Reading a minibinder's interface with cytochrome c

The surface this binder covers on cytochrome c from Rhodocyclales has two main parts. One is a largely hydrophobic patch on the target's helices, and the other is a loop that presents a phenylalanine. An asparagine lies between them, and charged residues line the edges.

The target sequence is: MGTSFKRAAVRATMGLAALLCAAWAGAASPAGAASPANGPKDERAALLAEGRKTASFCANCHGEAGLSHFPDVPNLAGQNPAYLLRQLDAFTTGRRKNAFMEGLVKMLSPQDRAGVVAYFASLPVEPSRSAPGPLAPQGGKAFARICAECHGPEALGGNEFPRLAGQQSEYLRINLKRYLHPTAERSYGPMTAAVMRLGEENIDAVVDYLSSLRVSADGRLEGAPAAAQQSAGQTR

The starting design, a helical minibinder of 77 residues, is: MTEEEKWEEANLLAEEHIAKLKRKKEEYGFTPEETERYIRNFEAFMRFMKEKFGELGVEISEETVKRYLEMFKKAVR

All structures and binding effects described here are computed, not measured. The binder faces the target with its first two helices, and each design is made from the running best and compared with it.

The binder's Phe30, in the loop between those helices, rests against the target's Phe70. Does isoleucine in place of Phe30 leave binding intact? No, predicted binding is severely impaired, and the starting design stays. The variant cannot be placed reliably on the target, so its contacts are unknown. A branched side chain may be a poor replacement for a broad ring against Phe70.

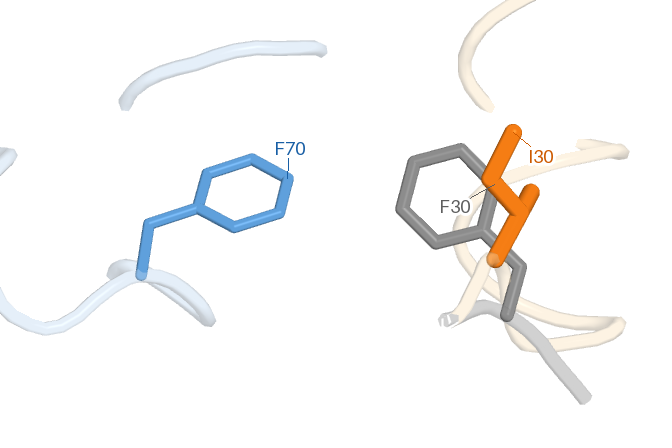
Isoleucine (orange) in place of Phe30 (gray), overlaid on the earlier pose beside the target's Phe70 (blue). Each close-up shows one of several predicted models, with close polar atoms joined by dashes; the text follows the consensus of the predictions, so the two can differ.

The next design puts tryptophan in place of Tyr28, which meets the target's Phe70 and Pro71 from the first helix, and tyrosine in place of Phe72, which grazes the target's Asn60 from the third. Should it count as a downgrade? Yes, a large predicted one, and it is set aside. No dependable pose emerges. Both side chains grow, so crowding is plausible, but neither substitution can be singled out.

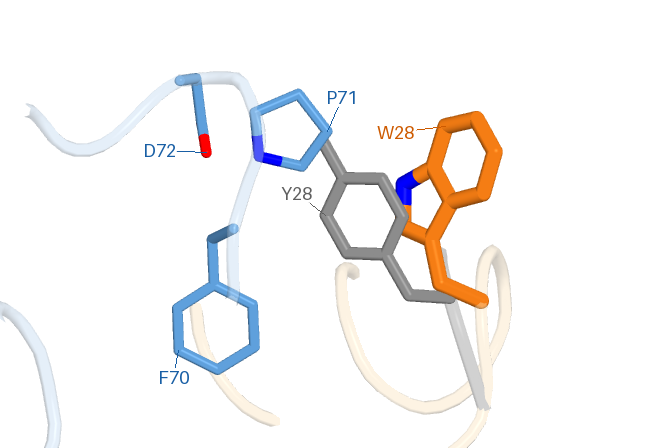
Tryptophan in place of Tyr28, overlaid on the earlier pose near the target's Phe70, Pro71 and Asp72.

On the binder's second helix, Arg37 touches the target's Glu64 and hydrogen bonds to its His69. Is it true, as a colleague might suspect, that valine in place of Arg37 weakens binding? Yes, predicted binding is far poorer, and arginine stays. There is no trustworthy complex to inspect. Valine is short and fits helices poorly, so it may cost both reach and local stability.

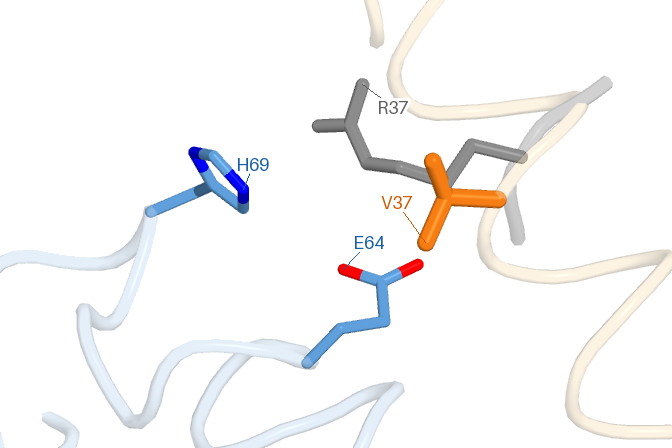
Valine in place of Arg37, overlaid on the earlier pose with the target's Glu64 and His69.

The binder's Glu9, on the first helix, only brushes the target's Gly103 and Lys106. Does binding rise with leucine in place of Glu9? Yes, predicted binding rises sharply, and this design becomes the running best. Leu9 settles against the target's Gly103, Lys106 and Met107. The binder's Leu13 and Leu56 also reach the target's Leu104 and Met107 respectively, while binder Phe48 leaves target Leu108. Glycine has no side chain and leaves room on a helix surface, which leucine probably covers better than a charged group that prefers water.

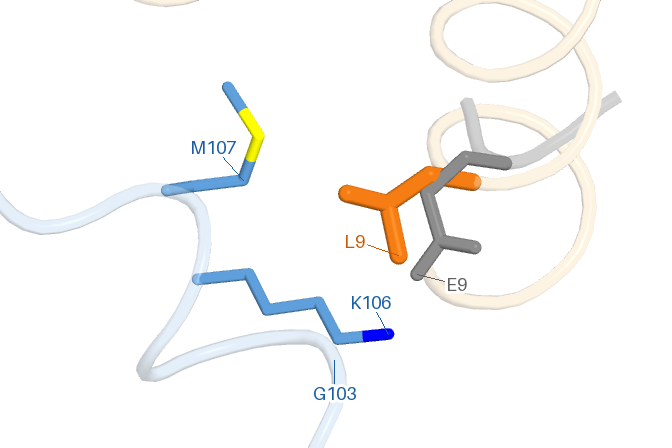
Leucine in place of Glu9, with the target's Gly103, Lys106 and Met107.

Now take asparagine in place of that Leu9, together with valine in place of Lys52, a second-helix residue that touches the target's Phe57 and forms a salt bridge with its Asp112. Does binding survive intact? No, it is predicted to suffer greatly, and neither substitution is kept. The pose is too uncertain to read. Leucine's hydrophobic surface and lysine's charge disappear together, and either loss could matter.

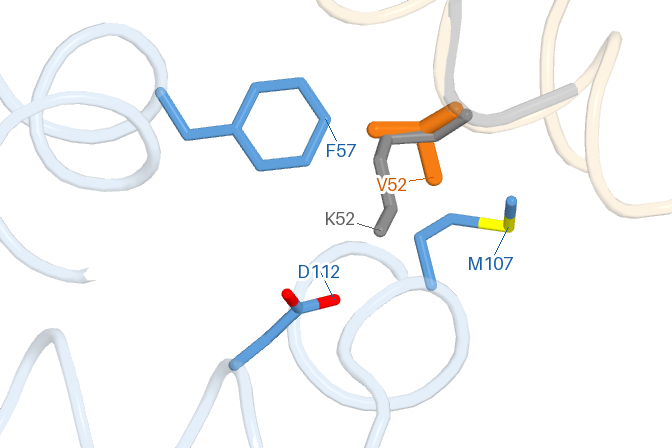
Valine in place of Lys52, overlaid on the earlier pose with the target's Phe57, Met107 and Asp112.

The binder's Lys24, on the first helix, lies against the target's Phe70 and pairs with its Asp72. Is isoleucine in place of Lys24 a downgrade? Yes, it is predicted to be, so lysine stays. Ile24 still touches Phe70, and the binder's Lys20 takes over the salt bridge, but its Tyr28 and Phe30 both lose contact with Phe70. Looser packing around that ring may matter more than the missing charge.

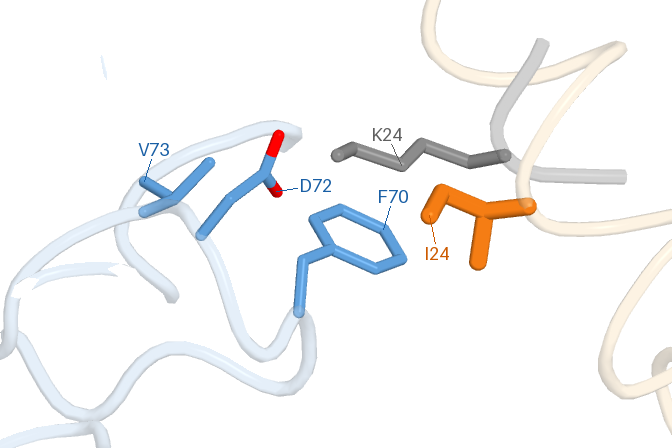
Isoleucine in place of Lys24, with the target's Phe70, Asp72 and Val73.

Consider histidine in place of Arg37, which now only skims the target's Asn60, Glu64 and His69, with arginine in place of Lys52, the partner of the target's Phe57 and Asp112. Would a colleague be justified in expecting poorer binding? Yes, modelled binding is weaker, and the running best stands. His37 meets Glu64, while Arg52 keeps the salt bridge but leaves Phe57. Binder Leu9 also loses target Met107, and binder Asn41 its hydrogen bond to Glu64. These small losses may add up, though the two substitutions cannot be separated.

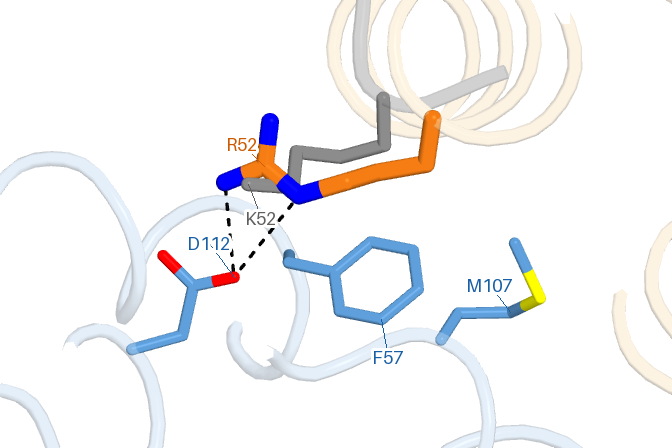
Arginine in place of Lys52, with the target's Phe57, Met107 and Asp112.

The binder's Met71, on the third helix, has no lasting contact with the target. Does binding rise with alanine in place of Met71? No, predicted binding stays about flat, and the substitution is not carried forward. Alanine makes no lasting contact either, which probably explains the indifference.

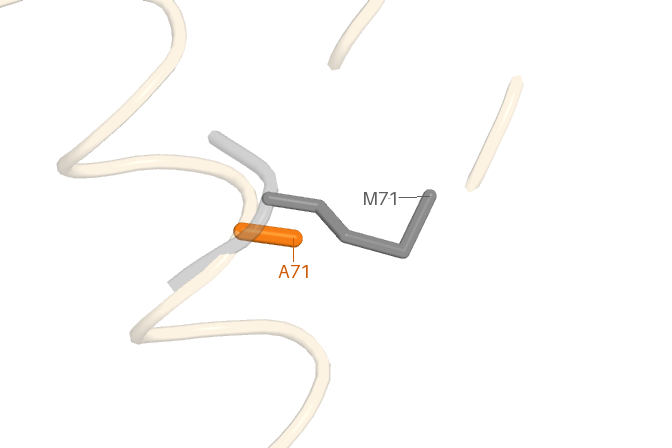
Alanine in place of Met71, with no target residue near enough to draw.

On the first helix, the binder's Lys20 lightly touches the target's Cys61 and Asn98. Does arginine in place of Lys20 leave binding intact? Yes, it is essentially untouched in the prediction, and the running best is retained. Arg20 reaches the target's Phe100, but other binder residues already cover that ring, so one more may add little.

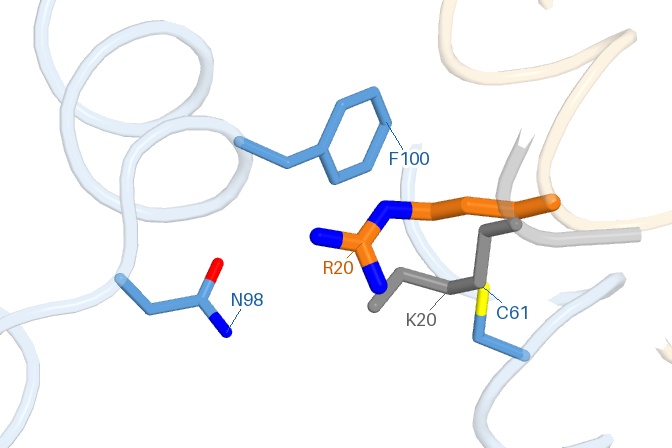
Arginine in place of Lys20, with the target's Cys61, Asn98 and Phe100.

Another design has serine in place of the loosely engaged Arg37 and leucine in place of Tyr38, its neighbor, which contacts the target's Asn60 and Phe70 and has a backbone hydrogen bond with Asn60. Should we call this a downgrade? Yes, computed binding drops, and the pair is discarded. Ser37 only grazes the target, while Leu38 holds on to Asn60 but loses Phe70. The missing aromatic ring is a plausible cause, although serine may contribute.

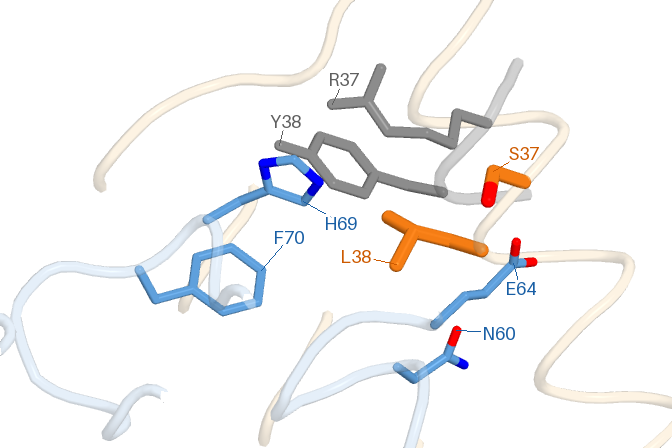
Leucine in place of Tyr38 and serine in place of Arg37, with the target's Asn60, Glu64, His69 and Phe70.

The binder's Glu16, on the first helix, leans on the target's Phe100, and its Phe48, on the second, spans the target's Lys53, Thr54 and Phe57. Is it true that leucine in place of Glu16, with alanine in place of Phe48, binds more poorly? No, it is predicted to bind more strongly, and both substitutions join Leu9 in the running best. Leu16 covers the target's Ala99 and Phe100, while Ala48 keeps only Phe57. The target's Met107 now meets binder Leu13 and Met49 instead of Leu9 and Leu56. Leucine may suit the nonpolar patch better, and alanine may let the helices resettle, but the gain belongs to the pair.

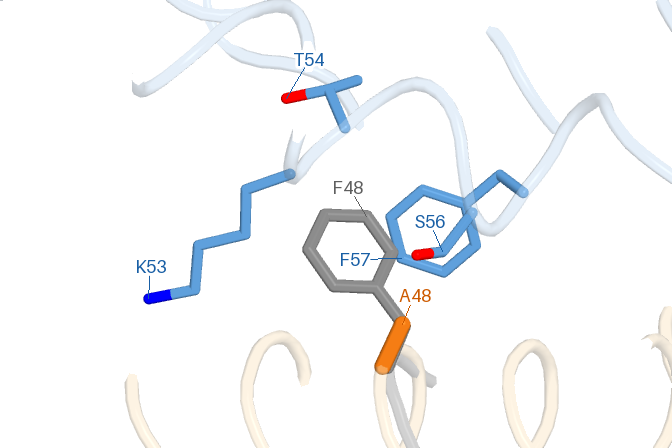
Alanine in place of Phe48, with the target's Lys53, Thr54, Ser56 and Phe57.

The binder's Tyr28 sits against the target's Phe70 and Pro71, and its Met49, on the second helix, against the target's Phe57 and Met107. Does binding rise with leucine in place of Tyr28 and valine in place of Met49? No, predicted binding falls steeply, and neither is adopted. No reliable placement is found. Both replacements are hydrophobic but shorter, which suggests that reach or shape matters at one position or both.

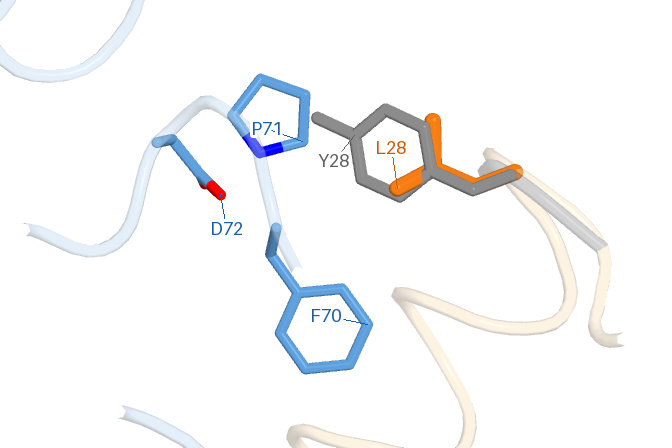
Leucine in place of Tyr28, overlaid on the earlier pose with the target's Phe70, Pro71 and Asp72.

In the running best, Lys24 still meets the target's Phe70 and Asp72, and Arg37 hydrogen bonds to the target's His69. Is binding preserved with tyrosine in place of Lys24 and serine in place of Arg37? Yes, the prediction hardly moves, and the running best stays. Tyr24 touches the target's Phe70 and Val73 and hydrogen bonds to Asp72, which gains a salt bridge from binder Arg23. Ser37 loses His69. Gains and losses may cancel, or the His69 bond may be worth little here.

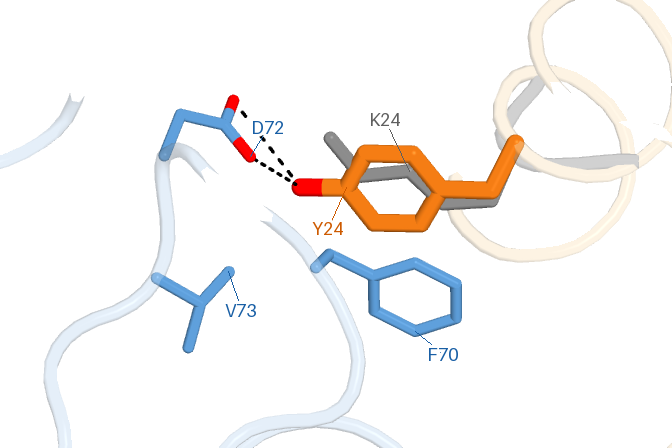
Tyrosine in place of Lys24, with the earlier binder overlaid on the new pose near the target's Phe70, Asp72 and Val73.

Suppose glutamate stands in place of Arg37, the partner of the target's His69, and phenylalanine in place of Tyr38, which touches the target's Asn60, His69 and Phe70. Is that a downgrade? No, it is a predicted lateral move, and is not carried forward. Glu37 also hydrogen bonds to His69, and Phe38 keeps tyrosine's contacts. Apparently neither the positive charge nor the hydroxyl is essential.

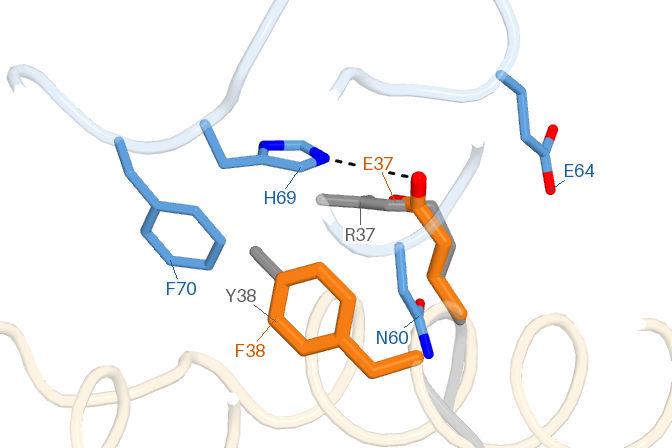
Phenylalanine in place of Tyr38 and glutamate in place of Arg37, with the earlier binder overlaid on the new pose near the target's Asn60, Glu64, His69 and Phe70.

Next comes valine in place of Lys24, beside the target's Phe70 and Asp72, with aspartate in place of Glu51, which forms a salt bridge from the second helix to the target's Lys53. Does this bind more poorly, as a colleague might think? No, predicted binding is comparable, and the running best is unchanged. Val24 keeps Phe70, binder Lys20 picks up Asp72, and Asp51 has no steady partner. Both original salt bridges seem dispensable here. Binder Tyr28 leaves Phe70, as it does with Ile24, but Phe30 stays this time, which may explain the milder result.

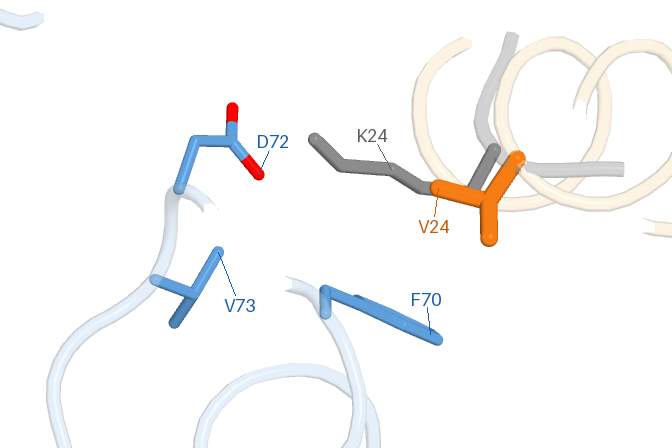
Valine in place of Lys24, with the target's Phe70, Asp72 and Val73.

The binder's Asn41, on the second helix, rests against the target's Asn60. Does binding rise with aspartate in place of Asn41? No, it is predicted to fall a long way, and asparagine stays. Asp41 touches the target's Ala59 and Asn60, so the contacts alone do not explain the fall. A negative charge may be costly in a sheltered spot near the target's Glu64.

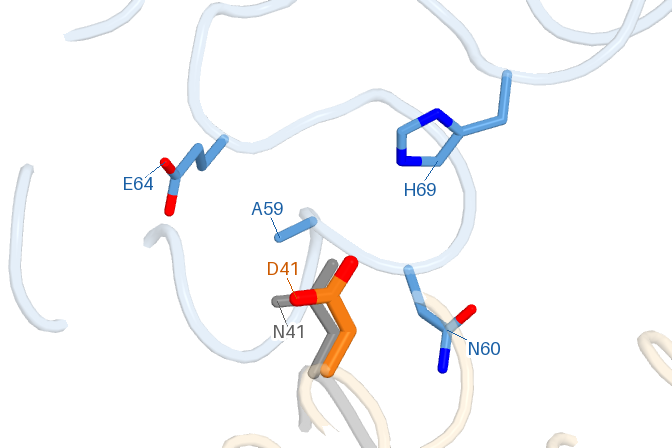
Aspartate in place of Asn41, with the target's Ala59, Asn60, Glu64 and His69.

Does valine in place of Asn41, at that same contact with the target's Asn60, leave binding intact? No, it impairs predicted binding, though less than aspartate does, and is not kept. Val41 touches the target's Ala59, Asn60 and Glu64, but its side chain cannot hydrogen bond. Together, the two results suggest that this position prefers a polar, uncharged group.

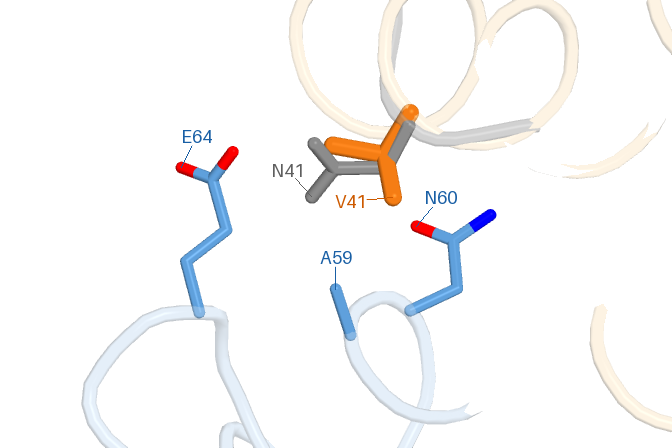
Valine in place of Asn41, with the target's Ala59, Asn60 and Glu64.

The best design overall has leucine in place of Glu9, leucine in place of Glu16 and alanine in place of Phe48. Its interface is modelled with confidence, and it is predicted to bind far better than the start.

Its sequence is: MTEEEKWELANLLAELHIAKLKRKKEEYGFTPEETERYIRNFEAFMRAMKEKFGELGVEISEETVKRYLEMFKKAVR

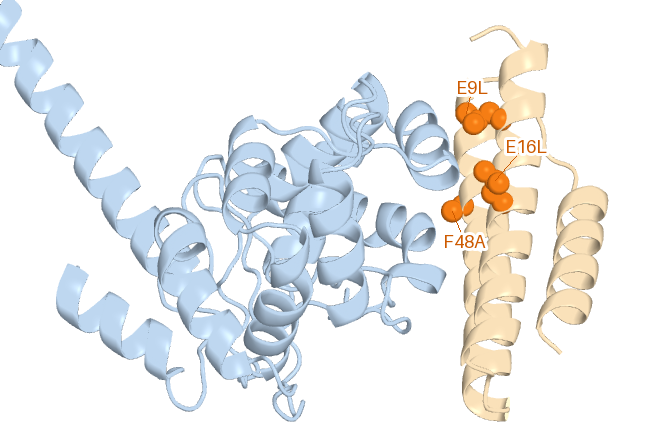
The whole final complex, with the target pale blue, the binder pale orange, and the binder's Leu9, Leu16 and Ala48 as orange spheres.

Against this target, the predictions favor leucines at binder positions 9, 13 and 16, along the target helix from Ala99 to Met107, with the clearest evidence at position 9. The binder's Phe45, Met49 and Phe53 complete the hydrophobic cover over the target's Phe57, Phe100 and Met107, and alanine suffices at position 48 when paired with Leu16. Around the target's Phe70, they favor aromatic rings at binder positions 28, 30 and 38, though only position 30 is tested alone. Beside the target's Asn60, the best design keeps the polar His17 and Asn41.

Charged residues at the rim appear more negotiable, since binder positions 20, 24, 37 and 51 each accept some replacements, although both designs that alter Lys52 alongside another residue fare worse. The predictions argue against aspartate or valine at binder position 41, valine at 37, isoleucine at 24 or 30, and trading away the rings that surround the target's Phe70.